# Reshaping a minibinder against a bacterial diguanylate cyclase

The target was a bacterial diguanylate cyclase, possibly a single domain of it, and the binder was a 63-residue minibinder.

Target sequence: MLKQESITDGLTGLRNRRYFDQRISEEVALSRRYKLPLTLMLVDVDHFKKINDTYGHTVGDEVLKKLSQIILSVVRDSDIVARYGGEEIVIITPNTTKEDAGILAERLREKVEQTKVATIATTQEVVQVTISIGVCALSAVITDQEALLEESDQALYLAKKYGRNRVVISNW

Starting binder: GLSTLEQFEAILEAYRIELDRLLELYAENGGDPKYQRQFKALFKQYNKVYYAKRALEAREAAQ

Backbone model:
């Protein structure tokens, strides 16, 4: 019987990429039909390869699980959170302007920065990470899910380029 | 030689160098939109390679 596995990421319990791909298409269509704001946030763990190289993949998995819990504690029930790739998490925020999504993204960034995401059992070392976030809203020129994702990816690239641990809202 | 994942990373690094050069040209030329357009076009290609590498990583992790 197909259960949570058809729409859920087994590690994090978030929605999976397939669910995201379908849901973003639906939300774009609704946003365009009813002229509702729609914003996408693309979240990436800063230096995640270094975390895995330093502490091993089990700790990397703990970081992703904890990050997922933090995101779910900050977003609204109406927001859709999915694991998009290895260390990438995507958040669909329906009925949300890019300005309001920016406020939410900054709150998330601060929460992650301030949270112990893992503790190494043998050494008691606390693992802390930061995230970079790219934000893009649907608009008159960004009109479909492909463009929305591409601009969010670009904003995320710039966030990493400008020093990581930051939010960039697409305006370019 | 390089593994397939190492080959992807080398290609991505070459893209990053060129993307950074386009950002510099944009700034140096008063925000001339031609550099913004070139950056966006190149970024689309970079992004395709990026997600192809991530898909390969996911397949190898599942094995």

All structures and binding effects here were model predictions, and experiments might show otherwise.

The binder laid two helices against the target. From the first, Arg16, Leu19 and Asp20 gathered around target Tyr157, while Leu23 touched target Leu158 and Trp172. On the second, Phe39, Phe43 and Tyr46 also met that tyrosine. Further along, binder Asn47, Tyr50, Tyr51 and Arg54 faced an acidic patch formed by target Asp153 and Glu88.

Each variant was made from the incumbent, the best binder so far, and compared with it.

## Variant 1

Within the binder, Leu19Glu/Leu23Lys decreased predicted affinity. The leucines had rested against target Tyr157, Leu158 and Trp172. No reliable pose emerged, but charges would plausibly be costly against such nonpolar surfaces. The starting design remained the incumbent.

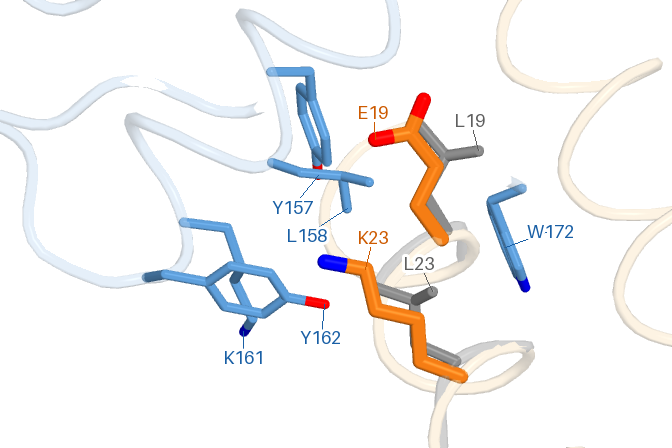
Leu19Glu/Leu23Lys, overlaid on the earlier pose near target Tyr157, Leu158 and Trp172, with old side chains gray, new ones orange and target residues blue. Each close-up shows one of several predicted models, with close polar atoms joined by dashes; the text counts only contacts that most of the models share.

## Variant 2

Ser3Thr/Arg16Glu/Lys48Arg rendered the binder neither more nor less potent in the model. Positions 3 and 48 made no lasting target contact before or after. Glu16 only grazed target Tyr157, where arginine had packed, suggesting that this packing mattered little. The incumbent stayed.

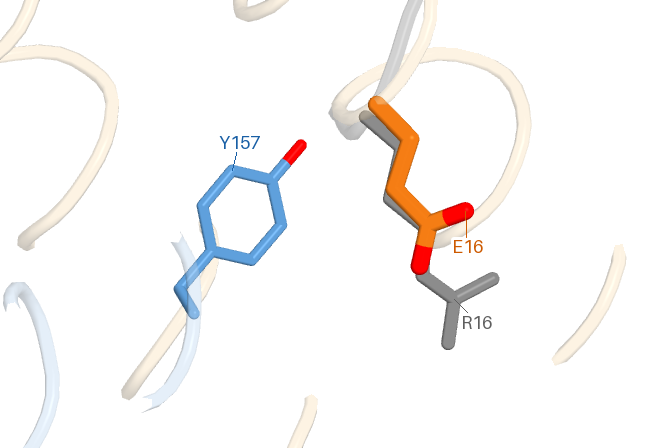
Arg16Glu beside target Tyr157.

## Variant 3

The Gln36Glu/Phe39Leu variant was predicted to bind far less tightly than the incumbent and was dropped. Gln36 had touched target Trp172, and Phe39 had spanned target Gln154, Tyr157 and Trp172. The new pose was uncertain, though leucine may have been too small to replace the ring.

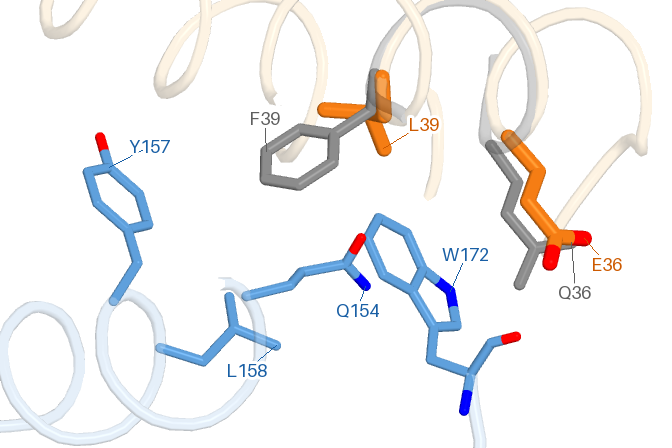
Gln36Glu/Phe39Leu, overlaid on the earlier pose near target Gln154, Tyr157 and Trp172.

## Variant 4

Arg16Lys/Arg54Pro lowered computed affinity and was discarded. Arg16 had lain against target Tyr157, and Arg54 had formed a salt bridge with target Glu88. The model could not place this variant confidently. Proline, which removes the charge and tends to break helices, was the likelier culprit.

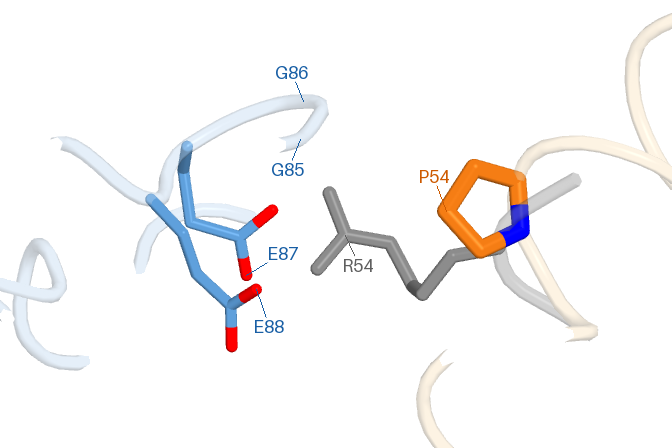
Arg54Pro, overlaid on the earlier pose near target Gly85, Gly86, Glu87 and Glu88.

## Variant 5

Leu19Phe/Phe43Trp/Tyr46Phe left the binder much less potent in prediction and was rejected. All three original residues had touched target Tyr157, with Phe43 also covering target Asp153 and Gln154. Two larger side chains may have crowded this cluster, but there was no dependable pose to confirm it.

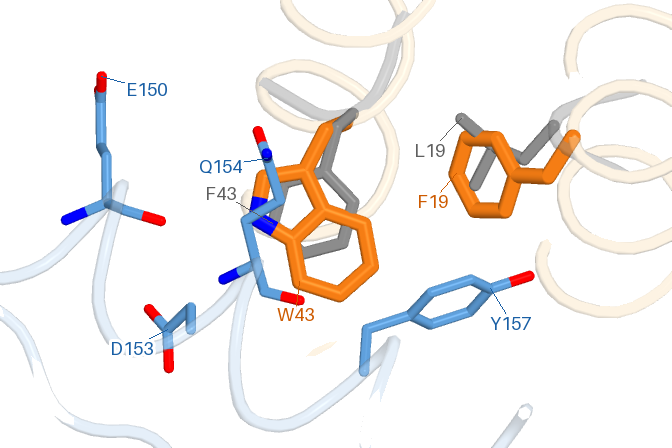
Leu19Phe/Phe43Trp, overlaid on the earlier pose near target Asp153, Gln154 and Tyr157.

## Variant 6

Lys40Met/Tyr46Gly was expected to bind much more weakly, so the incumbent stood. Lys40 had made a salt bridge to target Glu151 and a hydrogen bond to target Gln154, which methionine could not reproduce. Glycine removed a ring that had met target Tyr157 and may have loosened the helix. The binding mode was unresolved.

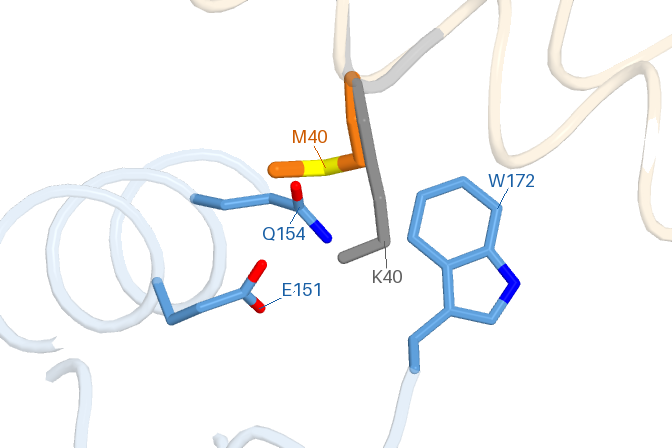
Lys40Met, overlaid on the earlier pose near target Glu151, Gln154 and Trp172.

## Variant 7

Arg16Glu/Tyr50Arg greatly increased predicted affinity and became the incumbent. Tyr50 had hydrogen-bonded to target Glu88, whereas Arg50 formed salt bridges with both Glu88 and target Asp153. Glu16 made a backbone hydrogen bond with target Tyr157.

Nearby, binder Asn47 and Tyr51 gained hydrogen bonds to target Glu150 and Tyr84, respectively. Since Arg16Glu had appeared in the neutral variant 2, the new positive charge in the acidic patch was the likelier cause, although it was not tested alone.

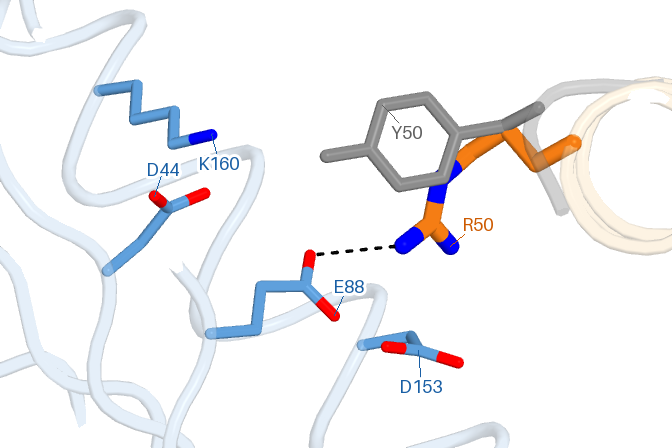
Tyr50Arg among target Asp44, Glu88, Asp153 and Lys160.

## Variant 8

Asn47His/Arg54Lys/Leu56Tyr made the binder more potent in the model, and all three mutations were carried forward. His47 kept a hydrogen bond to target Asp153 and gave up one to Glu150, while its ring packed against both and against target Leu149. Lys54 retained the bridge to target Glu88 without arginine's close approach to the like-charged target Arg17. Position 56 stayed off the interface.

Broader packing or reduced repulsion could have outweighed the hydrogen bonds lost, including two from binder Tyr51.

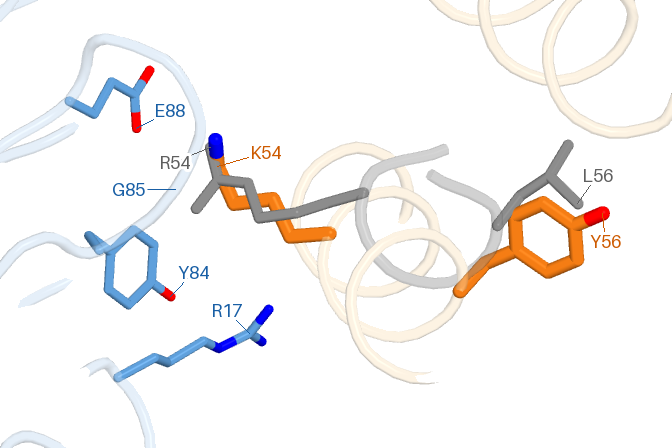
Arg54Lys/Leu56Tyr, shown with target Arg17, Tyr84, Gly85 and Glu88.

## Variant 9

Asp20His/Leu23His/Tyr46Gln was predicted to bind far less tightly and was set aside. Asp20 had bonded to target Tyr157 and Lys161, Leu23 had covered target Leu158 and Trp172, and Tyr46 had touched Tyr157. No trustworthy pose resulted, perhaps because a charge pair and nonpolar packing were disturbed together.

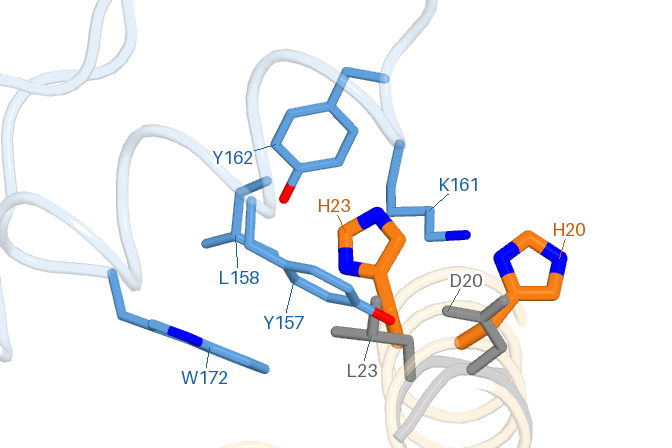
Asp20His/Leu23His near target Tyr157, Leu158, Lys161 and Trp172.

## Variant 10

Glu16Arg/Lys40Met/Arg50Pro sharply decreased computed affinity and was not kept. Besides restoring the original residue beside target Tyr157, it removed the charges that had paired with target Glu151, Glu88 and Asp153, and put proline in a helix. Either change could explain why no convincing pose was found.

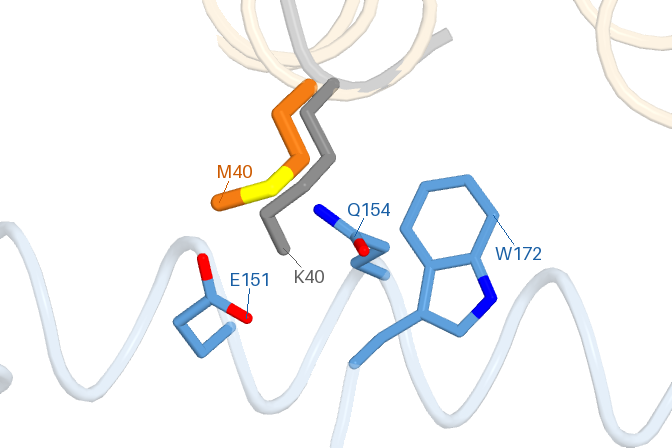
Lys40Met near target Glu151, Gln154 and Trp172.

## Variant 11

Phe39His/Lys40Arg/Tyr51Arg rendered the binder less potent in prediction, leaving the incumbent in place. Arg51 added salt bridges to target Glu88 and Asp153, and Arg40 kept the one to target Glu151. However, His39 only brushed target Gln154 and Tyr157, and binder positions 23, 26, 36, 39 and 40 all lost contact with target Trp172. That loss probably outweighed the new charge pairs.

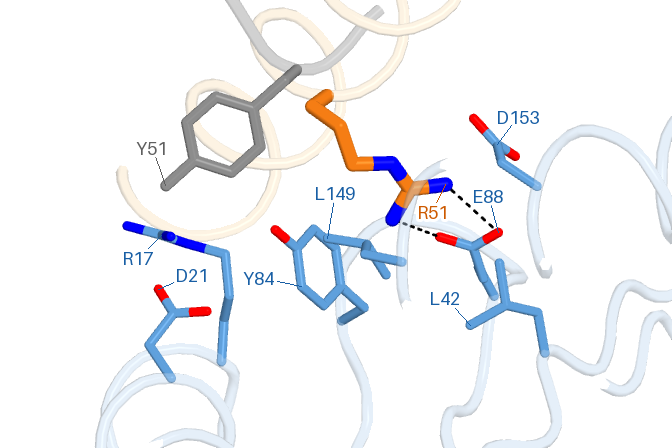
Tyr51Arg among target Tyr84, Glu88, Leu149 and Asp153.

## Variant 12

Phe43Tyr/Lys54Ala/Ala55Ser was expected to bind much less tightly and was dropped. Tyr43 kept its packing and added hydrogen bonds to target Asp153. Ala54 lost lysine's contacts with target Tyr84 and Glu88, binder Tyr51 also left Tyr84, and Ser55 lost a faint touch on target Arg17. The new hydrogen bonds apparently could not compensate for this end loosening.

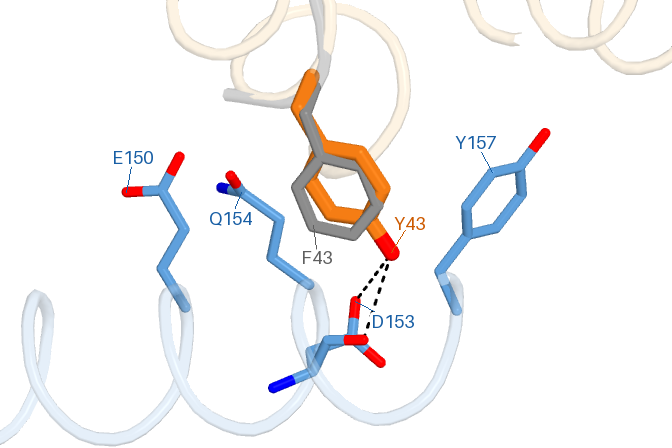
Phe43Tyr beside target Asp153, Gln154 and Tyr157.

## Variant 13

Glu16Leu/Leu23Lys/Lys54Tyr greatly reduced predicted affinity and was rejected. Glu16 had met target Tyr157, Leu23 had lain on target Leu158 and Trp172, and Lys54 had paired with target Glu88. With the pose in doubt, the charge added at 23 and the charge removed at 54 were both plausible causes.

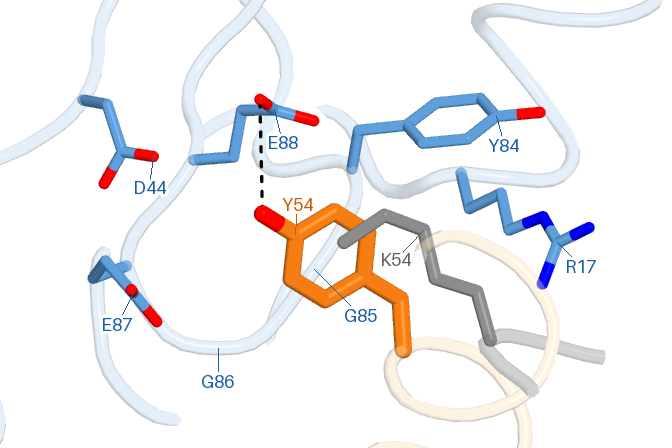
Lys54Tyr near target Arg17, Tyr84, Glu87 and Glu88.

## Variant 14

Leu19Val/Tyr51His made the binder less potent in the model, so the incumbent held. Val19 still touched target Tyr157, but binder Phe39 no longer did. His51 hydrogen-bonded to target Tyr84 instead of packing against it. Both smaller side chains may have filled the interface less well.

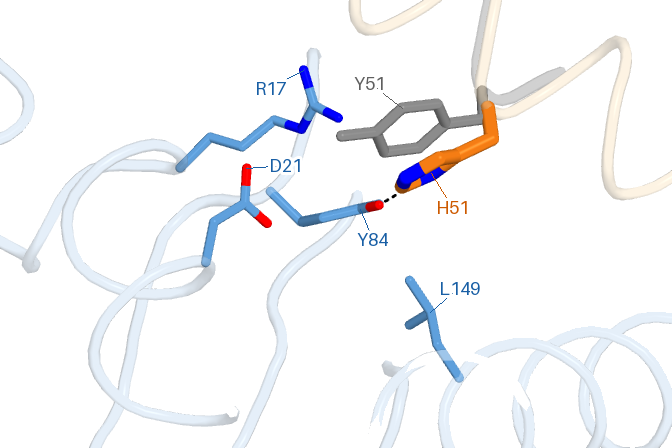
Tyr51His near target Arg17, Tyr84 and Leu149.

## Variant 15

Taken alone, Lys40Arg was predicted to bind about as tightly as the incumbent and was not adopted. Arginine reproduced lysine's salt bridge to target Glu151, along with its packing on target Trp172 and hydrogen bond to that residue's backbone. Either long, positive side chain seemed to serve.

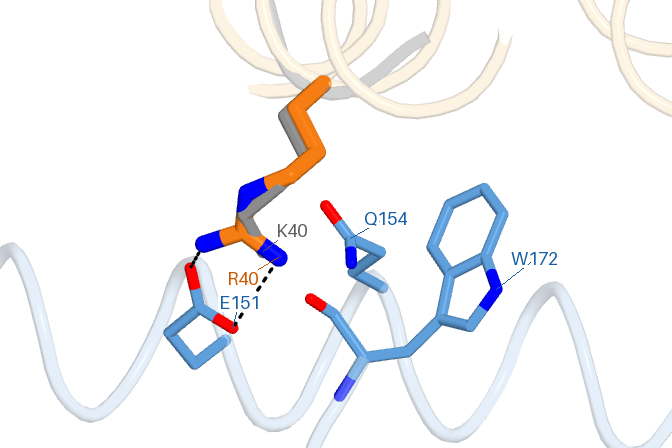
Lys40Arg beside target Glu151, Gln154 and Trp172.

## Variant 16

Tyr51Arg increased predicted affinity and became the incumbent. Arginine preserved tyrosine's packing on target Tyr84, reached target Leu149 and formed salt bridges with target Glu88 and Asp153. Binder Arg50 gained a bridge to target Asp44, although it also neared the like-charged target Lys160, and binder Lys54 lost its bridge to Glu88.

The acidic patch evidently accommodated another positive charge. With Tyr51Arg helpful and Lys40Arg neutral on their own, Phe39His was the probable liability in variant 11.

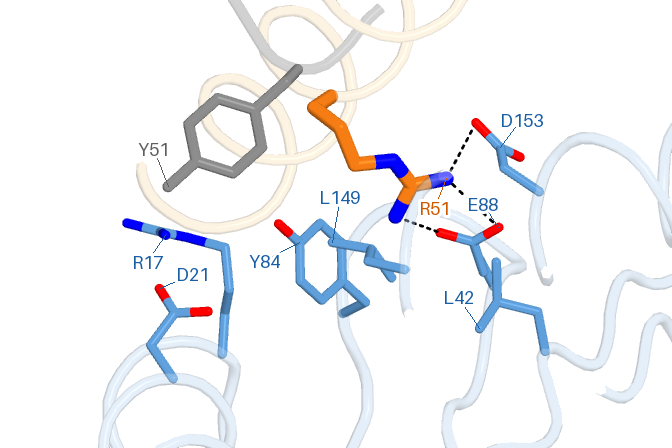
Tyr51Arg with target Arg17, Tyr84, Glu88, Leu149 and Asp153.

## Variant 17

Lys40Phe/Arg50Lys/Glu57Asn rendered the binder far less potent in prediction and was discarded. Phe40 packed on target Gln154 and Trp172 but lost the bridge to target Glu151. Lys50 kept two salt bridges but missed target Asp44. Asn57 abandoned the target loop at Gly85 and Gly86, where glutamate had hydrogen-bonded to the backbone. These losses could not be weighed separately.

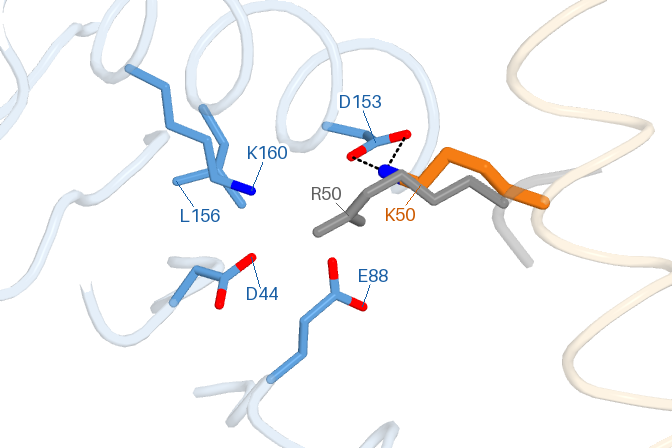
Arg50Lys among target Asp44, Glu88, Asp153 and Lys160.

## Variant 18

Lys40Ile/Ala55Gln/Glu57Leu was expected to bind much more weakly and was not retained. Ile40 touched only target Trp172, giving up lysine's salt bridge and hydrogen bonds. Gln55 and Leu57 made no lasting contact, leaving target Arg17 and the glycine loop without those partners. As in variant 17, losing polar anchors at both ends probably hurt.

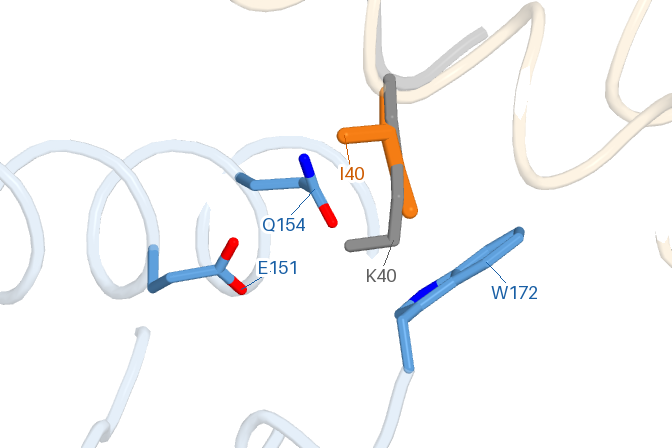
Lys40Ile beside target Glu151, Gln154 and Trp172.

## Variant 19

His47Ile greatly decreased computed affinity, and the incumbent stayed. Isoleucine touched only target Glu150, losing histidine's packing on target Leu149 and Asp153 and its hydrogen bond to Asp153. Binder Arg50 also lost its bridge to target Asp44. This single mutation suggested that the site needed a hydrogen-bonding side chain, which asparagine and histidine had both supplied.

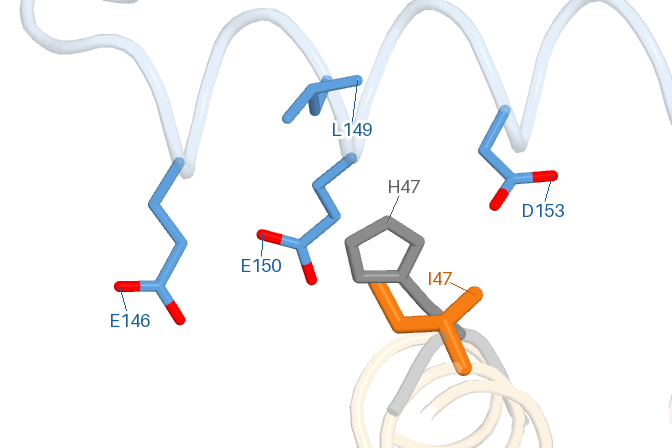
His47Ile near target Leu149, Glu150 and Asp153.

## The resulting design

The best design overall was variant 16, carrying Arg16Glu/Asn47His/Tyr50Arg/Tyr51Arg/Arg54Lys/Leu56Tyr. It was predicted to bind far more tightly than the starting design, with a confidently modelled interface.

Final binder: GLSTLEQFEAILEAYEIELDRLLELYAENGGDPKYQRQFKALFKQYHKVRRAKKAYEAREAAQ

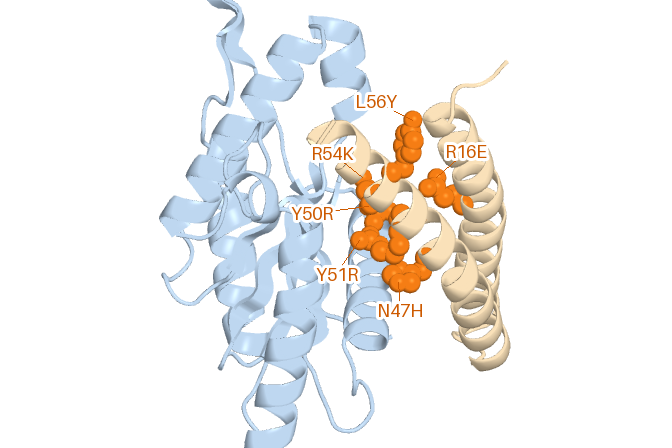
The final complex, with the target pale blue, the binder pale orange and side chains that differ from the start as orange spheres.

## What this target wants from a binder

The predictions favored positive charge facing target Asp44, Glu88 and Asp153, supplied by arginines at binder positions 50 and 51. They also favored histidine at 47 to pack and hydrogen-bond beside Asp153, and lysine or arginine at 40 to pair with target Glu151. Binder Lys54, which ended up bridging to target Glu87, and Glu57 held the target's glycine loop.

Around target Tyr157, Leu158 and Trp172, the predictions favored keeping binder Leu19, Leu23, Phe39, Phe43 and Tyr46, with Asp20 paired to target Lys161. Variants fared worse when they resized this cluster or made it more polar, put proline or glycine in the second helix, or replaced polar anchors with nonpolar side chains. Most of those mutations came in combination, so the firmest single-position lessons were the predicted benefit of arginine at 51, its tolerance at 40, and the cost of isoleucine at 47.